Mutating a helical minibinder against an alcohol dehydrogenase-like domain

The target was the C-terminal domain of a bacterial protein resembling the iron-containing alcohol dehydrogenases. Its binding site was a broad, mostly helical surface, covered by the three helices of a 68-residue minibinder.

Target sequence: MFSIPHGVICACLLPHVMEVNVKALQRIGTLEFLSRYDEVARLLTGKPDAGATHGIDWIHDLCNALDVAPLFEFGITEAHFPEMIAGAKRASSMKGNPVELTDEELMEILRKAV

Starting binder sequence: NYFIFFIELILHFAFNLKKLIKMIKFLLKRLLSEASDNDKKSKKLKRRLQRALKRIEAKEKEDDFDDQ

Modelled complex:
Amino acid sequence: MFSIPHGVICACLLPHVMEVNVKALQRIGTLEFLSRYDEVARLLTGKPDAGATHGIDWIHDLCNALDVAPLFEFGITEAHFPEMIAGAKRASSMKGNPVELTDEELMEILRKAV
Amino acid sequence: NYFIFFIELILHFAFNLKKLIKMIKFLLKRLLSEASDNDKKSKKLKRRLQRALKRIEAKEKEDDFDDQ
């Protein structure tokens, strides 16, 4: 039974999702979408010259300092990953996203959070 | 529940700045509620969270005003 509070799952996943999304945007060369992560970084850090990686580091440092629990502490294991990846791909395809993460990129998010 | 949340996170990545900002605000508010006041390190973390939330909320007010 995987009854996990929404905020806990968000804290587990979001830094890794942001990191992999930025890498994927760099791979594809979509500077418009990368600039959105730069704006987020400036909001998080309060520094007008912050780039996307500074915001990702800021969130990682914060979650580490607050000892955010990994996915396995909530009963999530690698046996669950294919189902999670399949669900993420269906949702991404239905939205018509300009960027789709590969299976490898989705796996990277889950492995880093578990 | 966690499958739906993971899907929601993927849906909100880089293509919708307002949704990304809302997800980050939700995270920071959750982390703020879990941060203790028991030591100087925790108080410092809470101040960092509060300052970031203030900037985010100011950004949201600008976007709401522009949408009117």

Binding was never measured; every structure and outcome here came from a predictive model. Each mutant was made from the current lead, initially the starting binder, and compared with it.

The first mutant combined F6W, L11D and R55D. In helix 1, Phe6 had packed against target Leu13, Met84, Ala88 and Leu110, and Leu11 against Ala91, Ser92 and Lys95; in helix 3, Arg55 had hydrogen-bonded to the target backbone at Leu43 and Leu44. Predicted affinity was essentially unchanged. Trp6 also reached target Leu106 and Ile109, and Asp11 formed a salt bridge with Lys95, perhaps offsetting the lost Arg55 bonds.

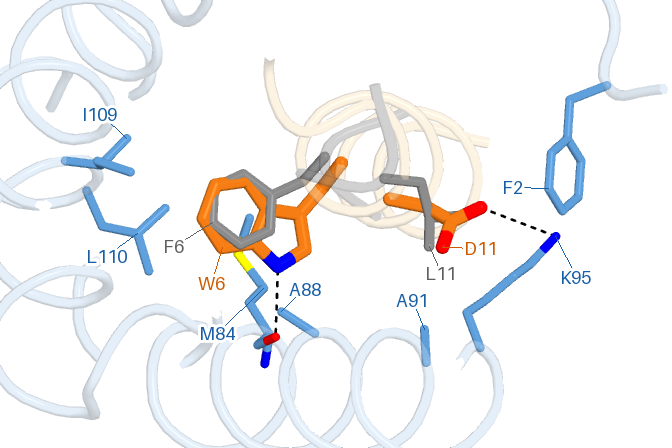
F6W and L11D near target Met84, Ala88 and Lys95, with old side chains gray, new ones orange and target residues blue. Each close-up shows one of several predicted models, with close polar atoms joined by dashes; only those that persist from model to model count as bonds in the text.

I10V, F13M and F15G all altered helix 1. Ile10 had contacted target Leu101 and Leu106, Phe13 had grazed Asn21 and Tyr37, and Phe15 had rested on Phe33, Asn97 and Pro98. The modelled interface held steady. Flexible Met13 settled against target Leu14, Val17 and Met18, possibly compensating as Gly15 gave up the ring's packing.

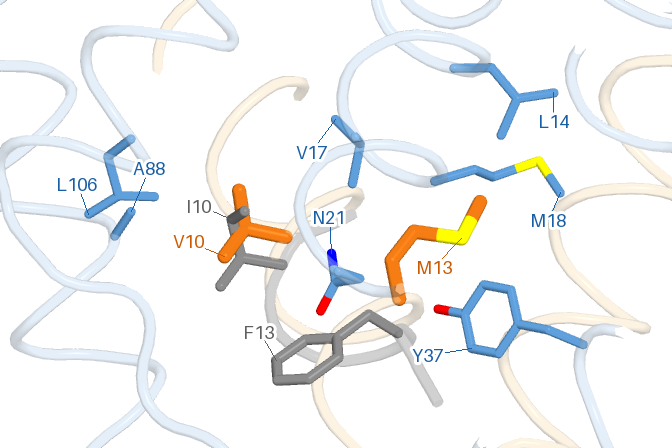
F13M and I10V beside target Leu14, Val17, Met18 and Leu106.

Next came F5L, R30K and A35V. Phe5 had covered target His6, Ile9 and Cys10, Arg30 in helix 2 had met Gly7, and loop residue Ala35 had brushed Leu66. Together they were computed to be neutral. The latter two positions kept their contacts, while Leu5 only skimmed target His6, suggesting that this ring was dispensable.

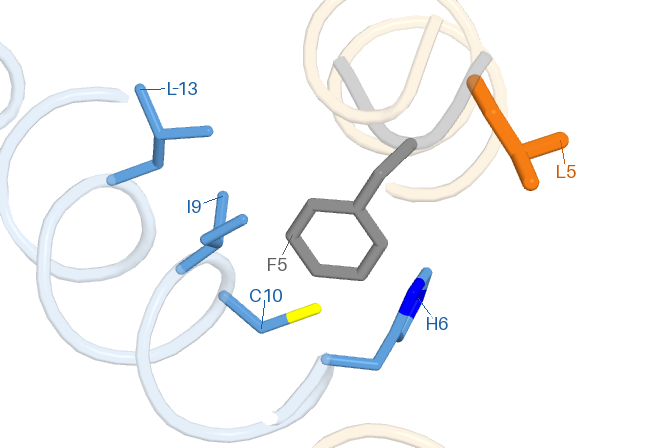
F5L with target His6, Ile9 and Cys10.

F26V and L31Q in helix 2 were joined by K41S in helix 3. Phe26 had lain on target His6 and Gly7, Leu31 on Leu62 and Leu66, and Lys41 marginally on Ala65. Predicted affinity decreased. Val26 and Ser41 made no lasting contact, and Gln31 retained only target Leu66. Lost nonpolar packing along helix 2 was a plausible cause.

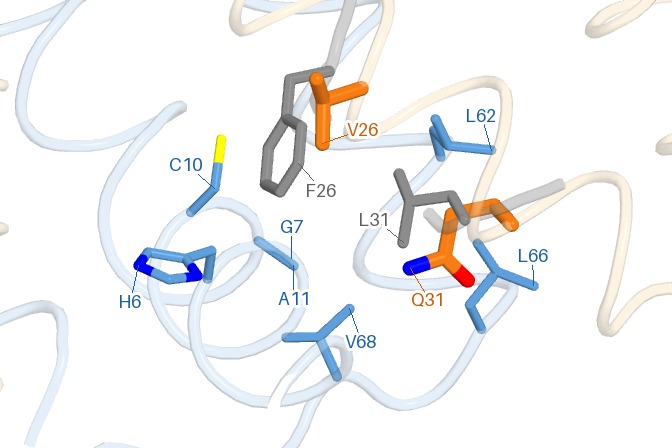
L31Q and F26V near target His6, Gly7, Leu62 and Leu66.

Another mutant paired L11T with F13M, replacing the leucine on target Ala91, Ser92 and Lys95 and the phenylalanine near Asn21 and Tyr37. The modelled interface was about as good as before. Thr11 lost target Ser92, and Met13 again reached Leu14, Val17 and Met18, so extra contacts did not guarantee a gain.

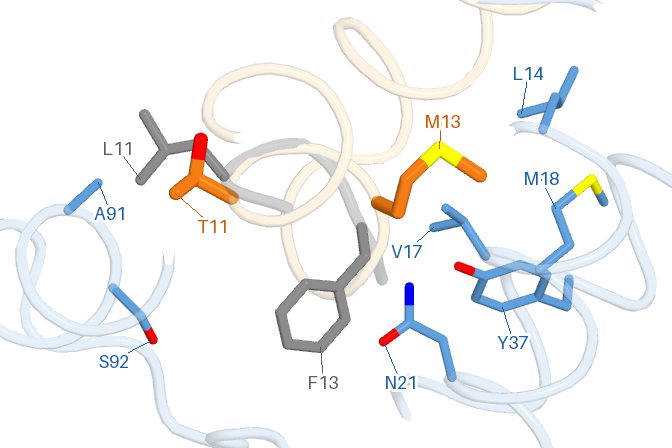
F13M and L11T with target Val17, Met18, Ala91 and Ser92.

F5M and A14Q changed the ring over target His6, Ile9 and Cys10 and an alanine loosely near Asn21, Phe33, Arg36 and Tyr37. Predicted affinity stayed level. Met5 preserved the ring's contacts, while Gln14 hydrogen-bonded to target Asn21 and the Val99 backbone. Those bonds may only have repaid the cost of taking an amide out of water.

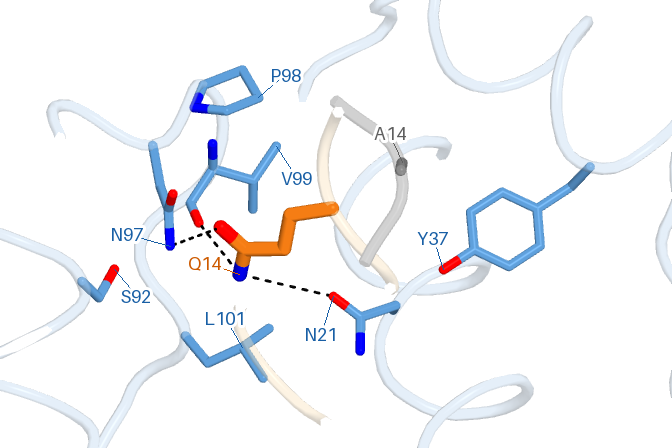
A14Q among target Asn21, Asn97, Pro98 and Val99.

F3H, F15G and L31M followed. Phe3 had touched target Glu83 and Met84, Phe15 had met Phe33, Asn97 and Pro98, and Leu31 had met Leu62 and Leu66. The combination was computed to make little difference. His3 kept target Met84, Gly15 disengaged, and Met31 retained both leucines, probably because it remained nonpolar.

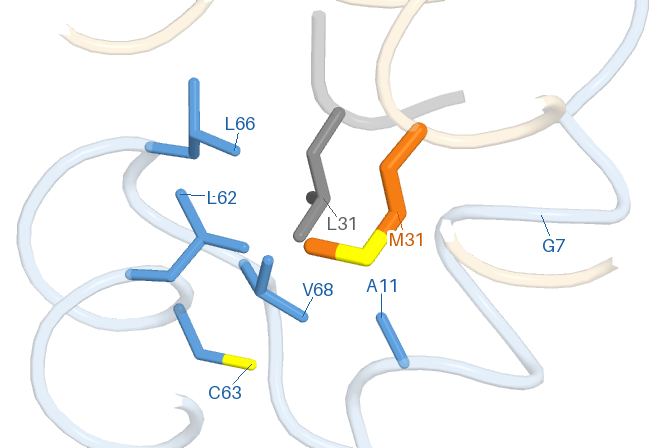
L31M against target Leu62 and Leu66.

L20M and F26L both lay in helix 2, where Leu20 had packed on target Tyr37 and Val40, and Phe26 on His6 and Gly7. The modelled interface improved, and this mutant became the current lead. Met20 lay against target Arg36 and Tyr37, while Leu26 only grazed Gly7 and Cys10. Helix 1 also gained contacts, hinting at a better overall fit, but neither mutation could be credited alone.

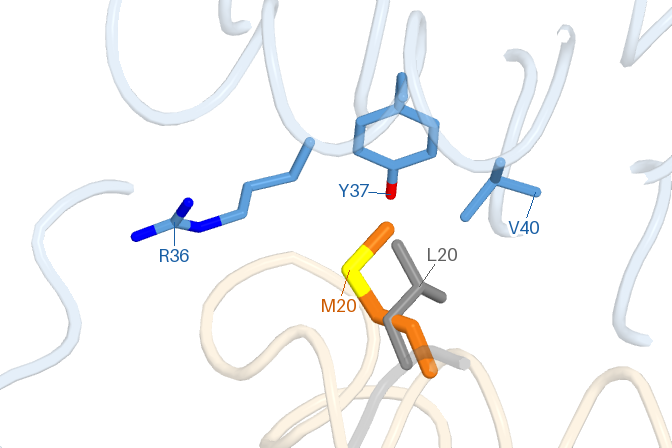
L20M beside target Arg36, Tyr37 and Val40.

On that background, L26A shortened the leucine near target Gly7 and Cys10, and L45K replaced a helix 3 leucine packed on Leu62, Ala65 and Leu66. The pair was computed to be unfavorable. Ala26 lost contact and Lys45 kept only target Ala65. A charged side chain probably suited this leucine-rich patch poorly, though the alanine may have contributed.

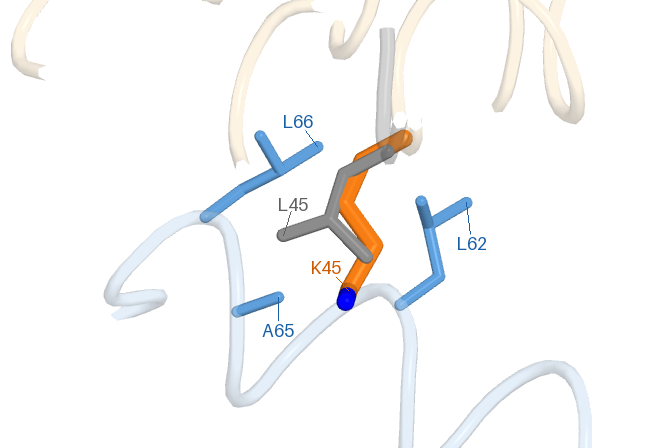
L45K with target Leu62, Ala65 and Leu66.

A52V and K59P changed helix 3. Ala52 had nestled against target Leu44 and Trp58, and Lys59 had packed on Leu43 and formed a salt bridge with Glu39. Predicted affinity decreased sharply. Val52 kept the same partners, whereas Pro59 had none. Likely causes included the lost salt bridge, helix distortion by proline and crowding by valine.

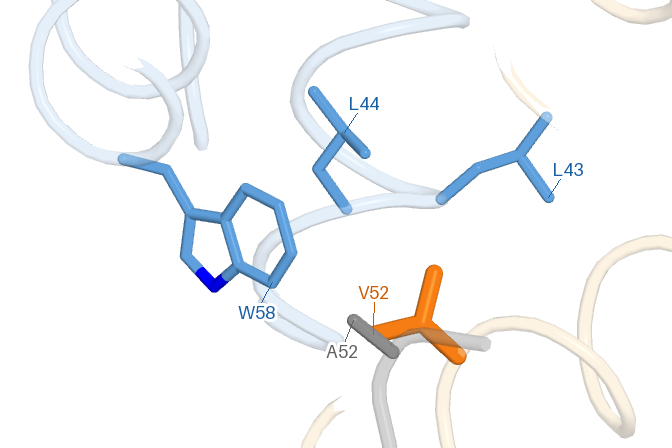
A52V next to target Leu44 and Trp58.

F15G, L27F and R48L were tested together. Phe15 had contacted target Phe33 and Pro98, Leu27 in helix 2 had sat among Cys10, Ala11, Leu14 and Ile59, and Arg48 in helix 3 had skimmed Trp58 and Leu62. The modelled interface neither improved nor deteriorated. Gly15 made only a backbone bond to target Arg36, and Leu48 stayed peripheral. Phe27 added target Cys63, suggesting room for a larger hydrophobic group.

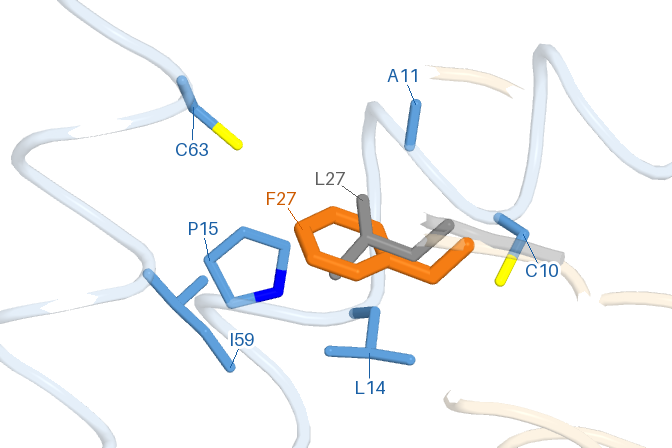
L27F among target Cys10, Leu14, Ile59 and Cys63.

N1Q and R48I altered the free amino terminus and the arginine loosely beside target Trp58 and Leu62. Predicted affinity hardly moved. Gln1 remained unengaged and Ile48 packed on target Trp58, a contact that apparently added little.

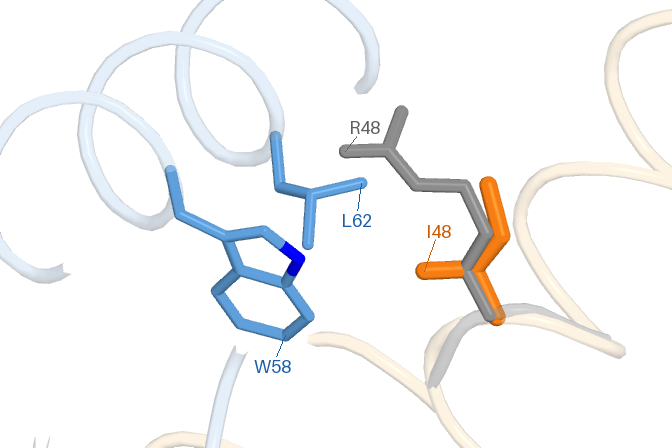
R48I near target Trp58 and Leu62.

F3I and F15L replaced two rings, one on target Glu83 and Met84, the other on Phe33 and Pro98. This pair was computed to be neutral. Ile3 kept both partners, and Leu15 met target Asn97 and Pro98. Neither position seemed to need an aromatic residue.

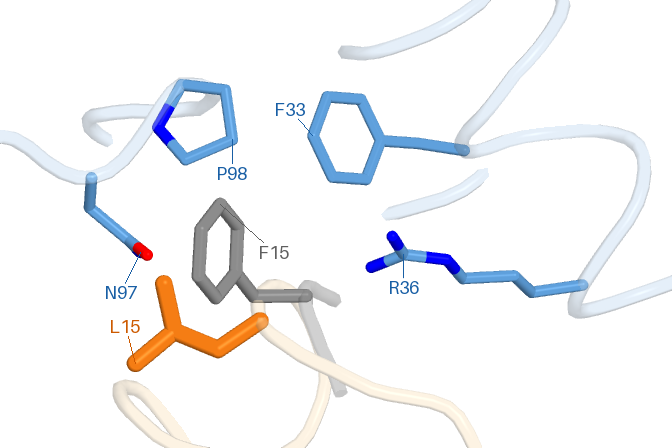
F15L with target Phe33, Asn97 and Pro98.

F6A and R55Y exchanged the ring among target Leu13, Met84, Ala88 and Leu110 and the arginine bonded to the Leu43 and Leu44 backbone. The modelled interface deteriorated severely. The binder could no longer be placed reliably, leaving no new contacts to interpret. Since Arg55 had been replaced earlier without net harm, an emptied pocket at binder position 6 was the likelier cause, although tyrosine could have interfered.

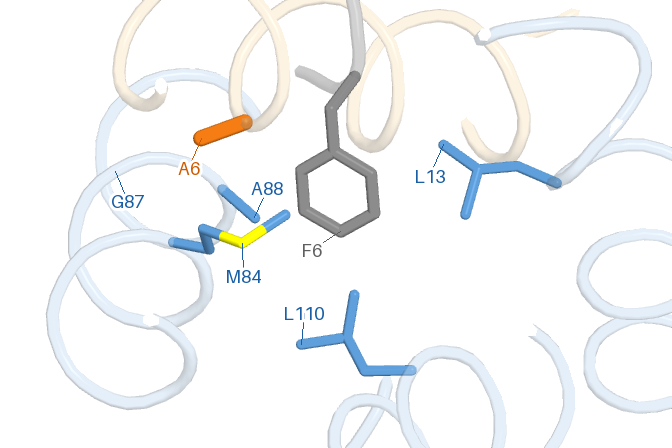
F6A with target Leu13, Met84, Ala88 and Leu110.

F13M and A14Q were then combined with E34K in helix 2. In the current lead, Phe13 had packed on target Leu14, Val17, Met18 and Tyr37, Ala14 had touched Asn21, and Glu34 had brushed Leu66 and Val68. Predicted affinity increased, making this the current lead. Met13 kept that packing, and Gln14 hydrogen-bonded to target Asn21, Asn97 and the Val99 backbone. Lys34 bonded to the target Leu66 backbone and packed on Leu66 and Val68. The first two mutations had appeared separately in neutral mutants, so the gain might have reflected their pairing, the lysine or the changed background.

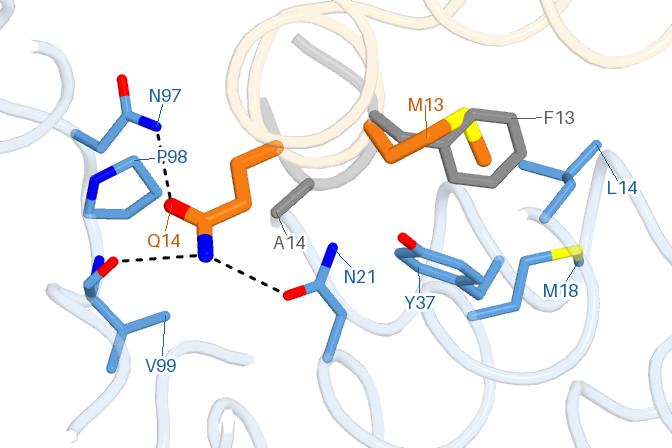
F13M and A14Q near target Met18, Asn21, Tyr37 and Asn97.

L9M and L27E replaced a helix 1 leucine on target Leu13, Leu14 and Val17 and the helix 2 leucine now on Ala11, Leu14 and Pro15. The computed effect was unfavorable. Met9 traded target Leu13 for Cys10. Glu27 hydrogen-bonded to the target Ala11 backbone, but holding a charge in nonpolar surroundings probably cost more than that bond returned.

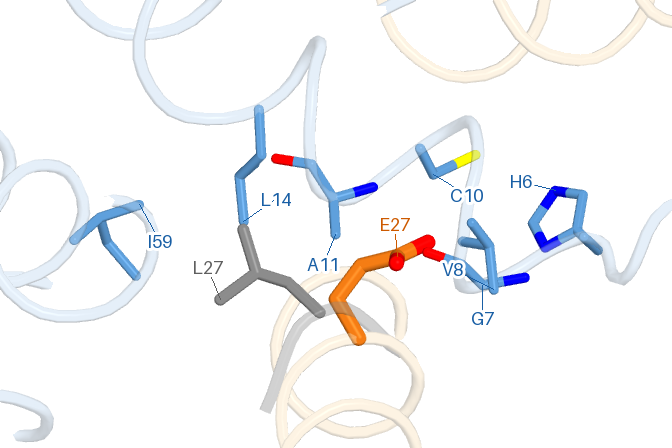
L27E beside target Gly7, Cys10, Ala11 and Leu14.

N1Y, L27Q and R55E changed the unengaged terminus, that same Leu27, and the arginine bonded to target Leu43 and Leu44. The modelled interface deteriorated. Tyr1 found no partner, Glu55 scarcely reached target Leu43, and Gln27 bonded to the Ala11 backbone but lost Pro15. Even an uncharged polar group seemed unwelcome there, though losing the arginine may also have mattered.

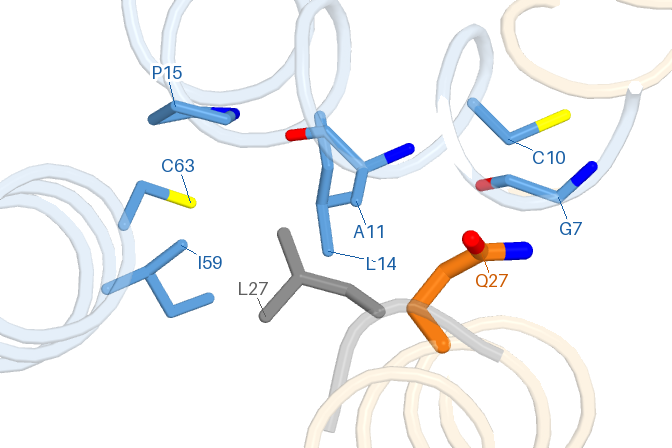
L27Q with target Cys10, Ala11, Leu14 and Pro15.

The best design carried F13M, A14Q, L20M, F26L and E34K. Its interface was modelled with confidence, and its predicted affinity was far above that of the starting binder.

Final binder sequence: NYFIFFIELILHMQFNLKKMIKMIKLLLKRLLSKASDNDKKSKKLKRRLQRALKRIEAKEKEDDFDDQ

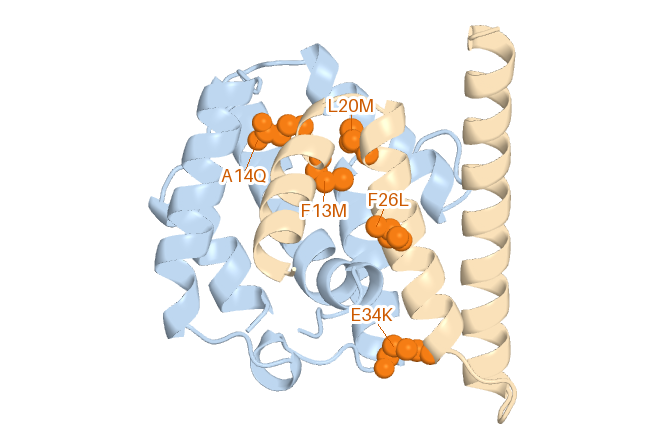
The final complex, with the target pale blue, the binder pale orange and mutated side chains as orange spheres.

Overall, the predictions favored hydrophobic packing from all three binder helices: a large aromatic at position 6 against target Leu13, Met84 and Leu110, leucine or phenylalanine at 27 against Leu14, and nonpolar residues at 31 and 45 near Leu66. The improved designs added Met20 with Leu26, then Met13 with Gln14 and Lys34, the last two supplying hydrogen bonds to target Asn21, Asn97 and exposed backbone. They retained Ala52 against target Trp58, Arg55 at the Leu43 backbone and Lys59 opposite Glu39. Binder positions 3, 5, 11, 15 and 48 tolerated variation.

The predictions argued against alanine at binder position 6, valine or alanine at 26, polar residues at 27, 31 or 45, and proline at 59 together with valine at 52. Each was tested alongside other mutations, so the individual blame remained an inference.